A methionine lies on a helical face of the target, the TraR/DksA C4-type zinc finger protein from Shewanella, among a mixture of hydrophobic and charged side chains. The binder facing it is a helical miniprotein of 84 residues. All structures and binding effects described here are computational predictions, not laboratory measurements.

Target sequence: MVDQHINLQLAHIGMQLRSEIAILLTQQNMPLNDVDQLNGQDLSTLIDFLSLHKLTDEPVFERLMRLDAAICQLELGLYGLCSDCESEIEQSRLQSDPTEQRCEDCAKRHSQEHRQELRLNY

Starting binder: SREAQRAENRRIFNKVVPLAVRYMRRDDDSHPVRDILYITLKLFGWLARKIREEDPELFEELRDELRRSLAGDEFRALDAQVDQ

Computed backbone of the complex, before any changes:
């Protein structure tokens, strides 16, 4: 029931982002056939398309990535946890943006730090 | 039931791994992609540790399946998250 409400919010954001992407691609003079192909595609295909066309600095790209992450987190029962510290993300932040990935403190720290390189142990 | 829980844990595990692998294999090195990979690897680590605590036998099965199905560097990147 709570999950159903969140799913509806995420679905609404997805529709909004697709509309914004269509506008962006039209402004880039991309062929209408390419724009139309995106209407029925899943989020991962949409993300790949924007990356292939070097549109990864557009604000809509980051929003799309966060949406994909939020949907996955909801399916896994991990929605609402801060990625950095594992504390619960503040309810007011999630109400403002259901795709938030970090609590307020971690978000401030992250925006102040330039994440120039991923810290991964391959 | 325990068997139902094992099936659910396996299903969830098998959703996260391909997502992480997709992000690891991208040629795109932008900040949003790097950040989402970091987030996805953290999520994998949390899930793997949860499964290991609840059902160590299942964890070892899943880990072995992962080792067999991925490139060595990809497996090591995911396996390292378990003990982070």
């Amino acid at each position: 029931m709570v999950d159903q409400h969140i799913n509806l919010q995420l679905a609404h954001i997805g529709m909004q982002l697709r509309s914004e992407i269509a506008i962006l691609l039209t402004q880039q003079n991309m062929p209408l056939n390419d724009v139309d192909q995106l209407n029925g595609q899943d989020l991962s295909t949409l993300i790949d398309f924007l990356s292939l066309h070097k549109l990864t600095d557009e604000p809509v790209f980051e929003r799309l990535m966060r949406l994909d992450a939020a949907i996955c987190q909801l399916e896994l029962g991990l929605y609402g946890l801060c990625s950095d510290c594992e504390s619960e993300i503040e309810q007011s932040r999630l109400q403002s943006d259901p795709t938030e990935q970090r609590c307020e403190d971690c978000a401030k720290r992250h925006s102040q730090e330039h994440r120039q390189e991923l810290r991964l142990n391959y | 039931s325990r068997e139902a829980q094992r099936a659910e844990n396996r299903r969830i595990f098998n959703k996260v791994v391909p997502l992480a692998v997709r992000y690891m294999r991208r040629d795109d090195d932008s900040h949003p992609v790097r950040d989402i990979l970091y987030i996805t690897l953290k999520l994998f680590g949390w899930l793997a540790r949860k499964i290991r605590e609840e059902d160590p036998e299942l964890f070892e099965e899943l880990r072995d399946e992962l080792r067999r199905s991925l490139a060595g560097d990809e497996f090591r990147a995911l396996d390292a998250q378990v003990d982070q």

That methionine, target Met65, initially meets binder Tyr23 and Ile36. The binder's first helix runs past target Cys72, Glu75 and Leu76, a loop reaches target Ser51, and the second helix stretches from target Phe61 to Glu86. Each design is made from and compared with the baseline, the best binder up to that point. All mutations are in the binder.

Q: What does Asp35→Glu do in the second helix?

A: The design is predicted to bind about as well as the start, which remains the baseline. Both acids form a salt bridge with target Arg102. The longer glutamate also hydrogen-bonds to target His110, to no evident advantage.

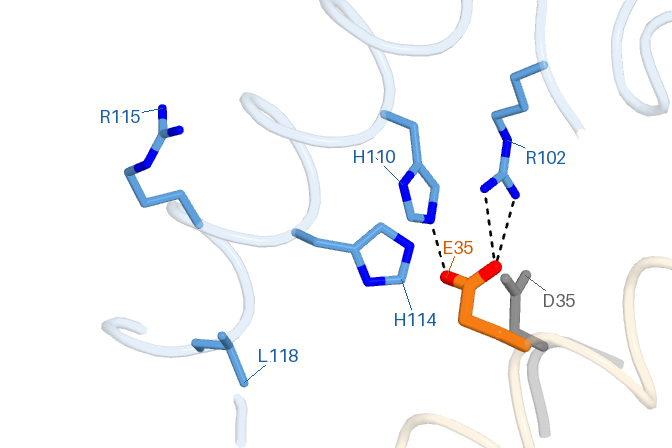
Asp35→Glu, with the old side chain gray, the new one orange, and target residues including Arg102 and His110 blue. In every panel, a dashed line is a polar contact in that particular model; only those that persist from model to model count as bonds in the text.

Q: How does Tyr38→Gln, a turn further along, fare?

A: It is predicted to bind better and becomes the baseline. Tyrosine rests against target Arg115, whereas glutamine finds no lasting partner. Any benefit may be indirect, as binder Arg22 gains a salt bridge to target Asp68 and binder Ile39 meets target Arg102.

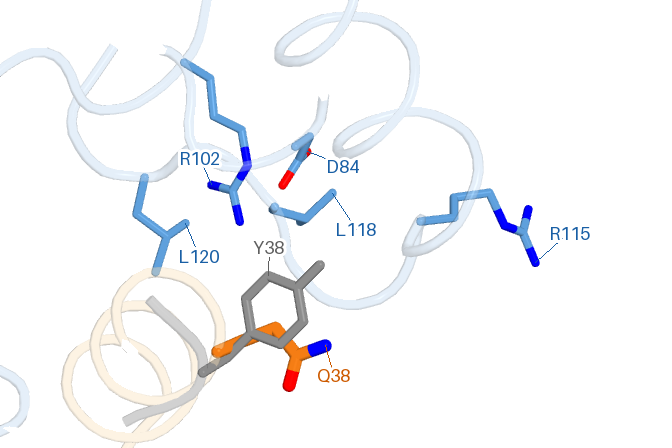
Tyr38→Gln with target Asp84, Arg102 and Arg115.

Q: What follows from combining Val33→Leu and Lys42→Leu in the second helix?

A: Predicted binding is far worse, and neither is kept. In the baseline, Val33 touches target Phe61 and Lys42 grazes target Ser83 and Asp84. The mutant cannot be placed reliably on the target, so contacts cannot show which mutation is responsible.

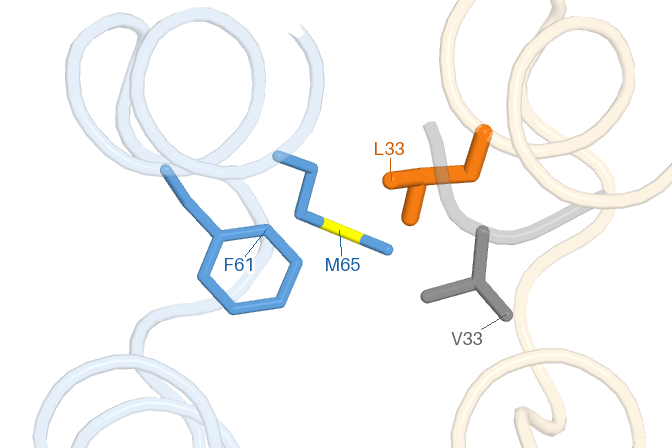
Val33→Leu with target Phe61 and Met65.

Q: What about Arg26→Ile in the loop?

A: This design is superior by the score and is carried forward. Arginine's salt bridge to target Asp48 and hydrogen bond to target Ser51 give way to contact with target Phe61. Covering that ring may be worth more than polar bonds for which water competes.

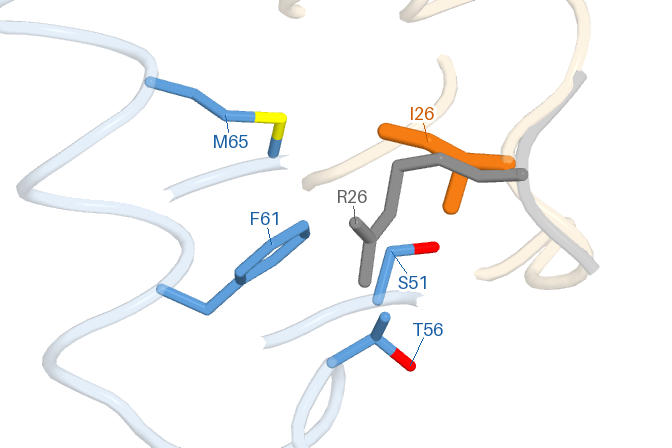
Arg26→Ile with target Ser51 and Phe61, the old binder overlaid on the new pose.

Q: How does Ile26→Met compare at the same position?

A: It is predicted to bind more weakly, so Ile26 stays. Methionine only brushes target Ser51 and Phe61, and binder Tyr23 loses contact with target Ile47. The stiffer, branched isoleucine probably fits the ring more snugly.

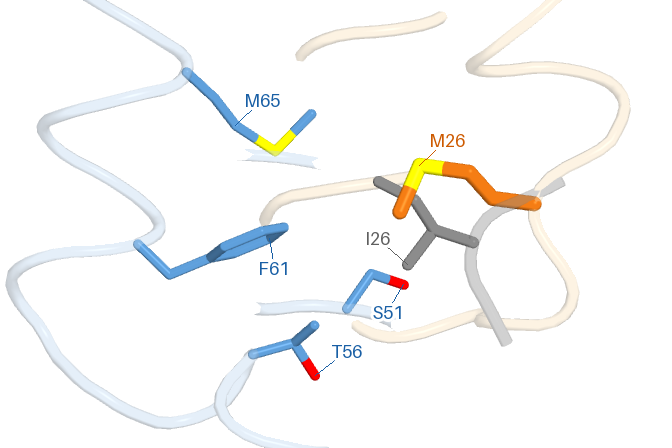
Ile26→Met with target Ser51 and Phe61.

Q: What is the effect of Arg22→Ile in the first helix?

A: Predicted binding hardly changes, and the baseline keeps Arg22. Isoleucine gives up the salt bridge to target Asp48 but still lies against that residue and target Ser44, suggesting that the charge pair adds little.

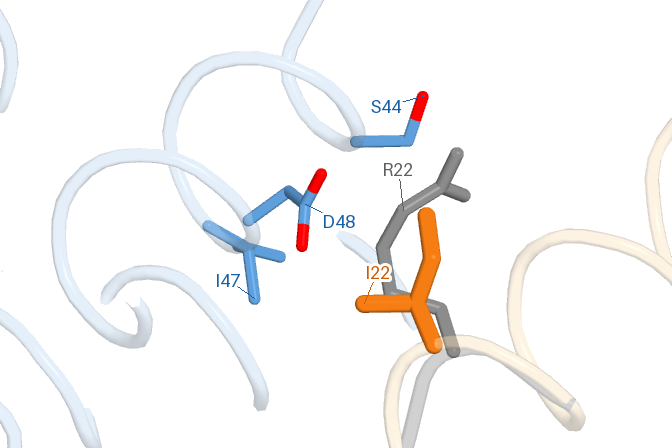
Arg22→Ile with target Ser44, Ile47 and Asp48.

Q: What happens with Ile36→Trp and Trp46→Val, both in the second helix?

A: The pair is far inferior by the score and is dropped. Ile36 touches target Met65 and Arg66, and tryptophan extends this to target Glu62, Ala69 and Gln101. Val46 retains the contact with target Leu78 and adds Glu86. However, binder Leu19, Ile26 and Pro32 lose contacts. The bulky ring may shift the binder, though shrinking position 46 could also matter.

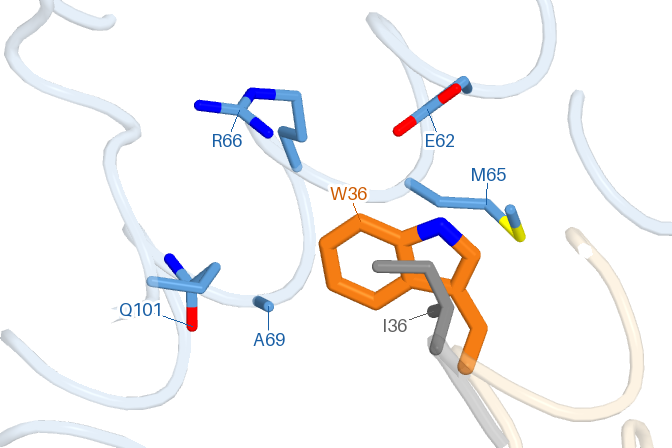
Ile36→Trp with target Glu62, Met65, Arg66, Ala69 and Gln101.

Q: How do Leu19→Gln in the first helix and Asp35→Thr in the second fare together?

A: They are predicted to bind much more weakly, and the baseline stands. Gln19 hydrogen-bonds to target Asp68 but lacks leucine's contact with target Cys72. Neutral Thr35 cannot keep the salt bridge to target Arg102. Either loss could account for the result.

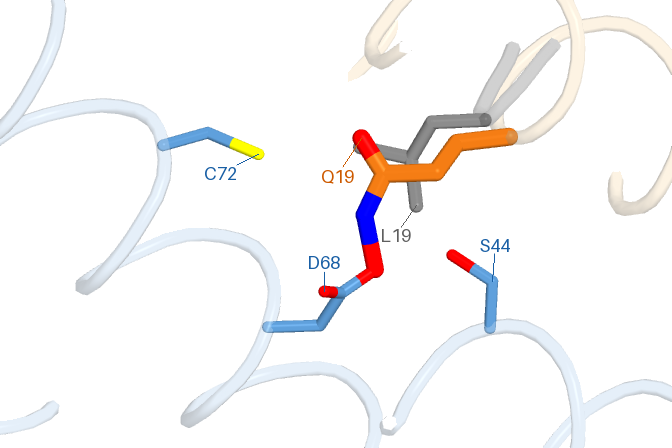
Leu19→Gln with target Asp68 and Cys72.

Q: What does Ile36→Val do alone?

A: The design is predicted to bind far worse, so Ile36 remains. Valine, one carbon smaller, still touches target Met65 but no longer reaches Arg66. So large an effect suggests that this space needs to be filled closely.

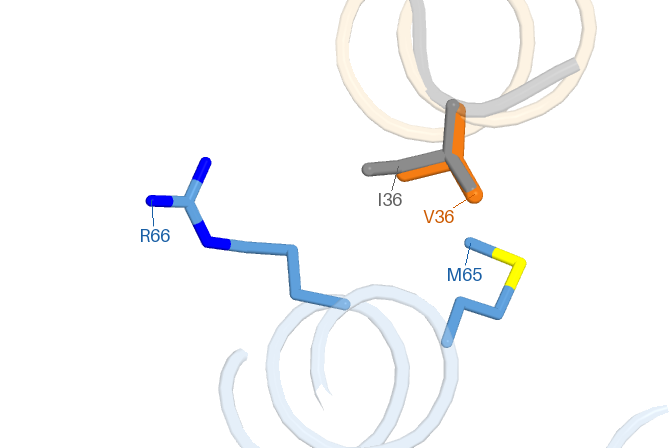
Ile36→Val with target Met65 and Arg66.

Q: What comes of pairing Leu19→Arg with Gln38→Tyr?

A: Tighter binding is predicted, and both enter the baseline. Arg19 preserves the contact with target Cys72 and forms salt bridges to target Asp68 and Glu75. The restored Tyr38 hydrogen-bonds to target Asp84, which loses its salt bridge with binder Lys42. Since glutamine earlier outranks tyrosine, arginine is the likelier contributor, but it is not tested alone.

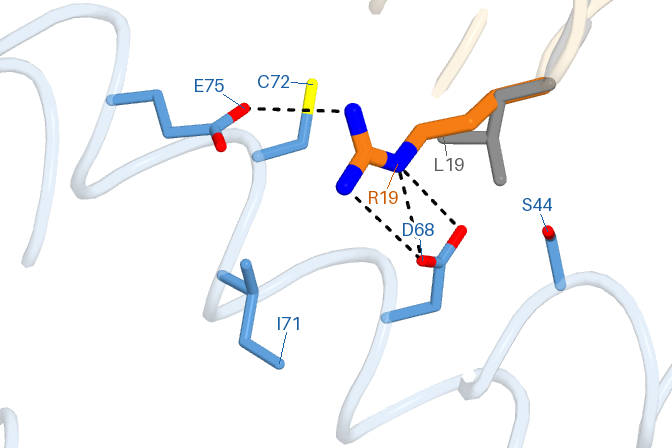
Leu19→Arg with target Asp68, Cys72 and Glu75.

Q: How does Trp46→His affect the design?

A: It is far inferior by the score, and Trp46 is retained. Either ring touches target Leu78, although binder Tyr38 loses its hydrogen bond to target Asp84. The contacts explain little here; the smaller, more polar histidine may cover the leucine less effectively.

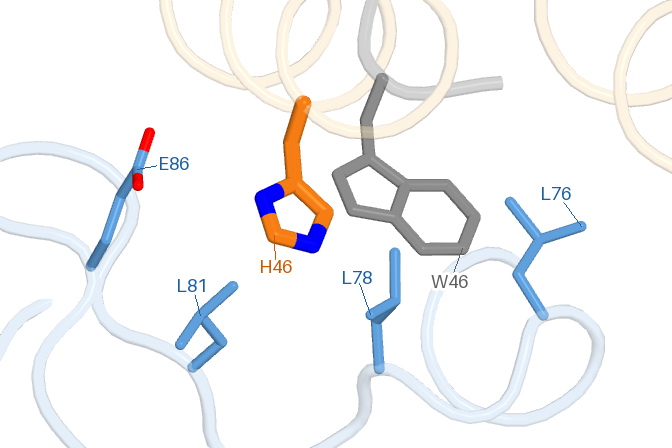
Trp46→His with target Leu76, Leu78 and Leu81.

Q: What about Ile12→Leu in the first helix with Leu43→Met in the second?

A: The combination is predicted to bind better and becomes the baseline. Position 12 stays against target Leu76. Met43 keeps leucine's contacts with target Cys72, Gln73 and Leu76 and also reaches Ala69. Its flexible chain may fit this surface more closely, though the two mutations' effects cannot be separated.

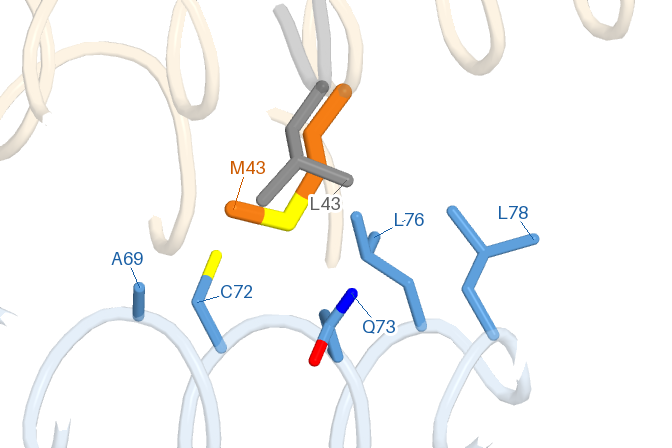
Leu43→Met with target Ala69, Cys72, Gln73 and Leu76.

Q: What does Lys15→Ser do in the first helix?

A: The designs are about level by the score, so Lys15 stays. A hydrogen bond replaces the salt bridge to target Glu75. Binder Arg19 already pairs with that acid, perhaps making lysine's charge dispensable.

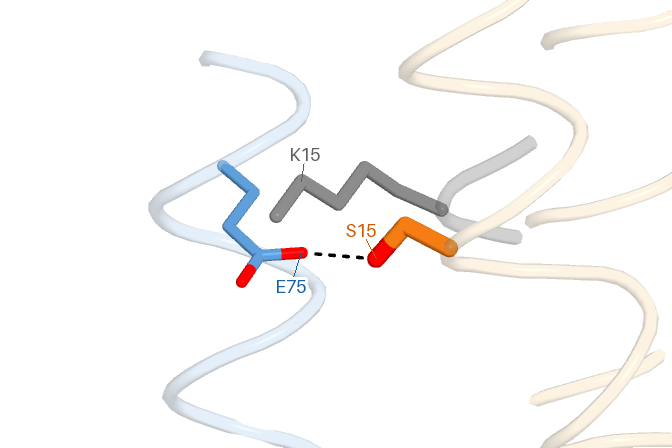
Lys15→Ser with target Glu75.

Q: What results from Arg19→Ala together with Met43→Phe?

A: Much weaker binding is predicted, and both are discarded. Alanine is too short to maintain arginine's contacts with target Asp68, Cys72 and Glu75, while Phe43 touches the same residues as methionine. The lost salt bridges are a plausible cause, but crowding by the rigid ring cannot be excluded.

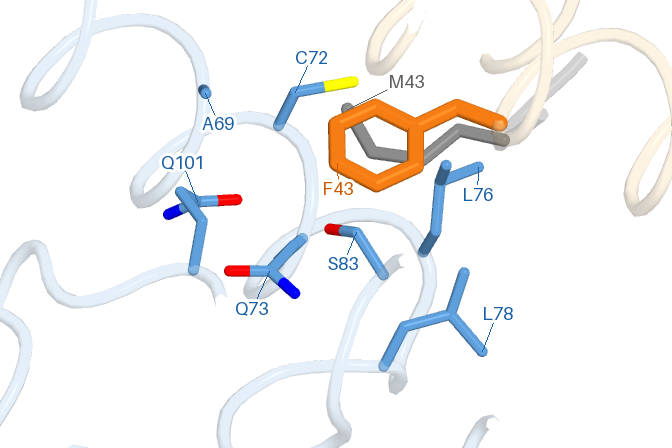
Met43→Phe with target Ala69, Cys72, Gln73 and Leu76.

Q: How do Lys15→Thr and Val33→Lys fare as a pair?

A: They are predicted to bind about as tightly as the baseline, which is unchanged. Thr15 touches target Glu75 without a salt bridge, and Lys33 only skims target Met65, where valine sits more closely. Both positions appear fairly tolerant in this setting.

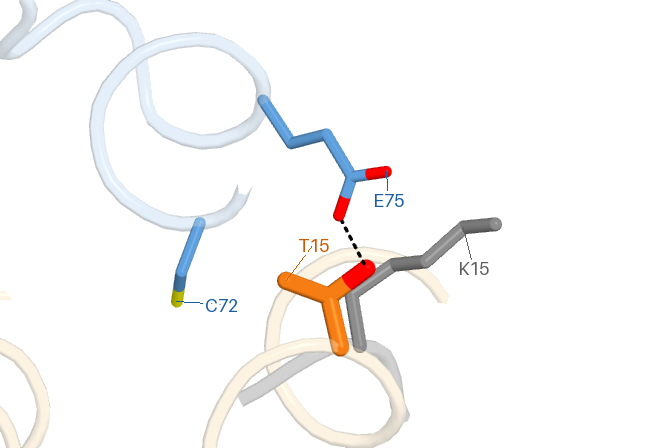
Lys15→Thr with target Cys72 and Glu75.

Q: What is the effect of His31→Glu, near the start of the second helix?

A: This design is predicted to bind more tightly and takes over as the baseline. Histidine touches target His110 and His114 but hydrogen-bonds only to His110, whereas glutamate bonds to both. Binder Lys42 also gains a hydrogen bond to the backbone of target Asp84. A flexible side chain with oxygen acceptors seems to suit the histidines.

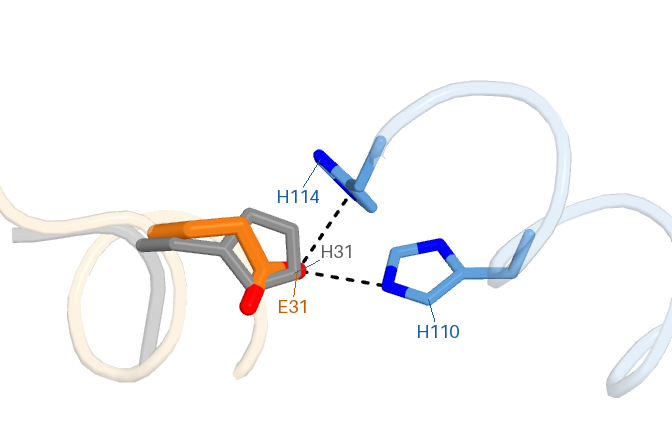
His31→Glu with target His110 and His114.

Q: How does Glu31→Gln compare?

A: Predicted binding is much the same, and Glu31 is kept. Glutamine hydrogen-bonds to target His110 and still touches His114, suggesting that neither the negative charge nor the bond to His114 is essential.

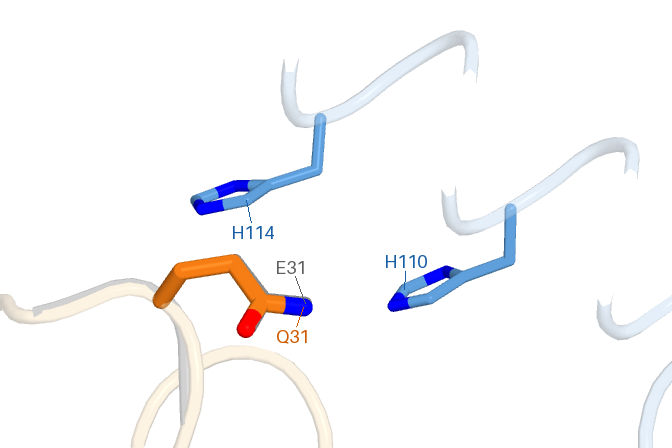
Glu31→Gln with target His110 and His114.

The best design overall carries Ile12→Leu, Leu19→Arg, Arg26→Ile, His31→Glu and Leu43→Met, with Tyr38 as it is at the start. It is predicted to bind far better than the starting binder, through a confidently modelled interface.

Final binder: SREAQRAENRRLFNKVVPRAVRYMRIDDDSEPVRDILYITLKMFGWLARKIREEDPELFEELRDELRRSLAGDEFRALDAQVDQ

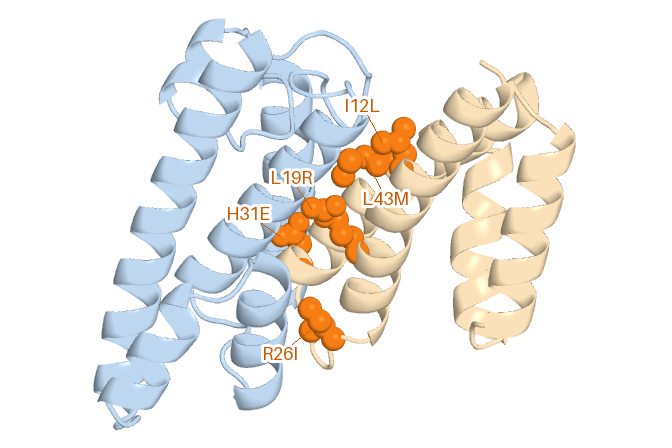
The final complex, with the target pale blue, the binder pale orange, and side chains that differ from the start as orange spheres.

Against this target, the predictions favor closely fitted hydrophobic side chains. Binder Ile36 meets target Met65 and Arg66, binder Ile26 covers target Phe61, and binder Trp46 lies over target Leu76 and Leu78. Binder Leu12 and Met43, supported only as a pair, add packing around target Leu76.

Around these, the predictions favor glutamate or glutamine at binder position 31, facing target His110 and His114. With less certainty, because the evidence comes largely from paired mutations, they favor arginine at 19 between target Asp68 and Glu75, and an acid at 35 opposite target Arg102. Binder positions 15 and 22 can lose their charge at little predicted cost.

The single substitutions to avoid are valine at 36, histidine at 46 and, less severely, methionine at 26. The paired designs also counsel caution over tryptophan at 36 with valine at 46, leucines at both 33 and 42, glutamine at 19 with threonine at 35, and alanine at 19 with phenylalanine at 43.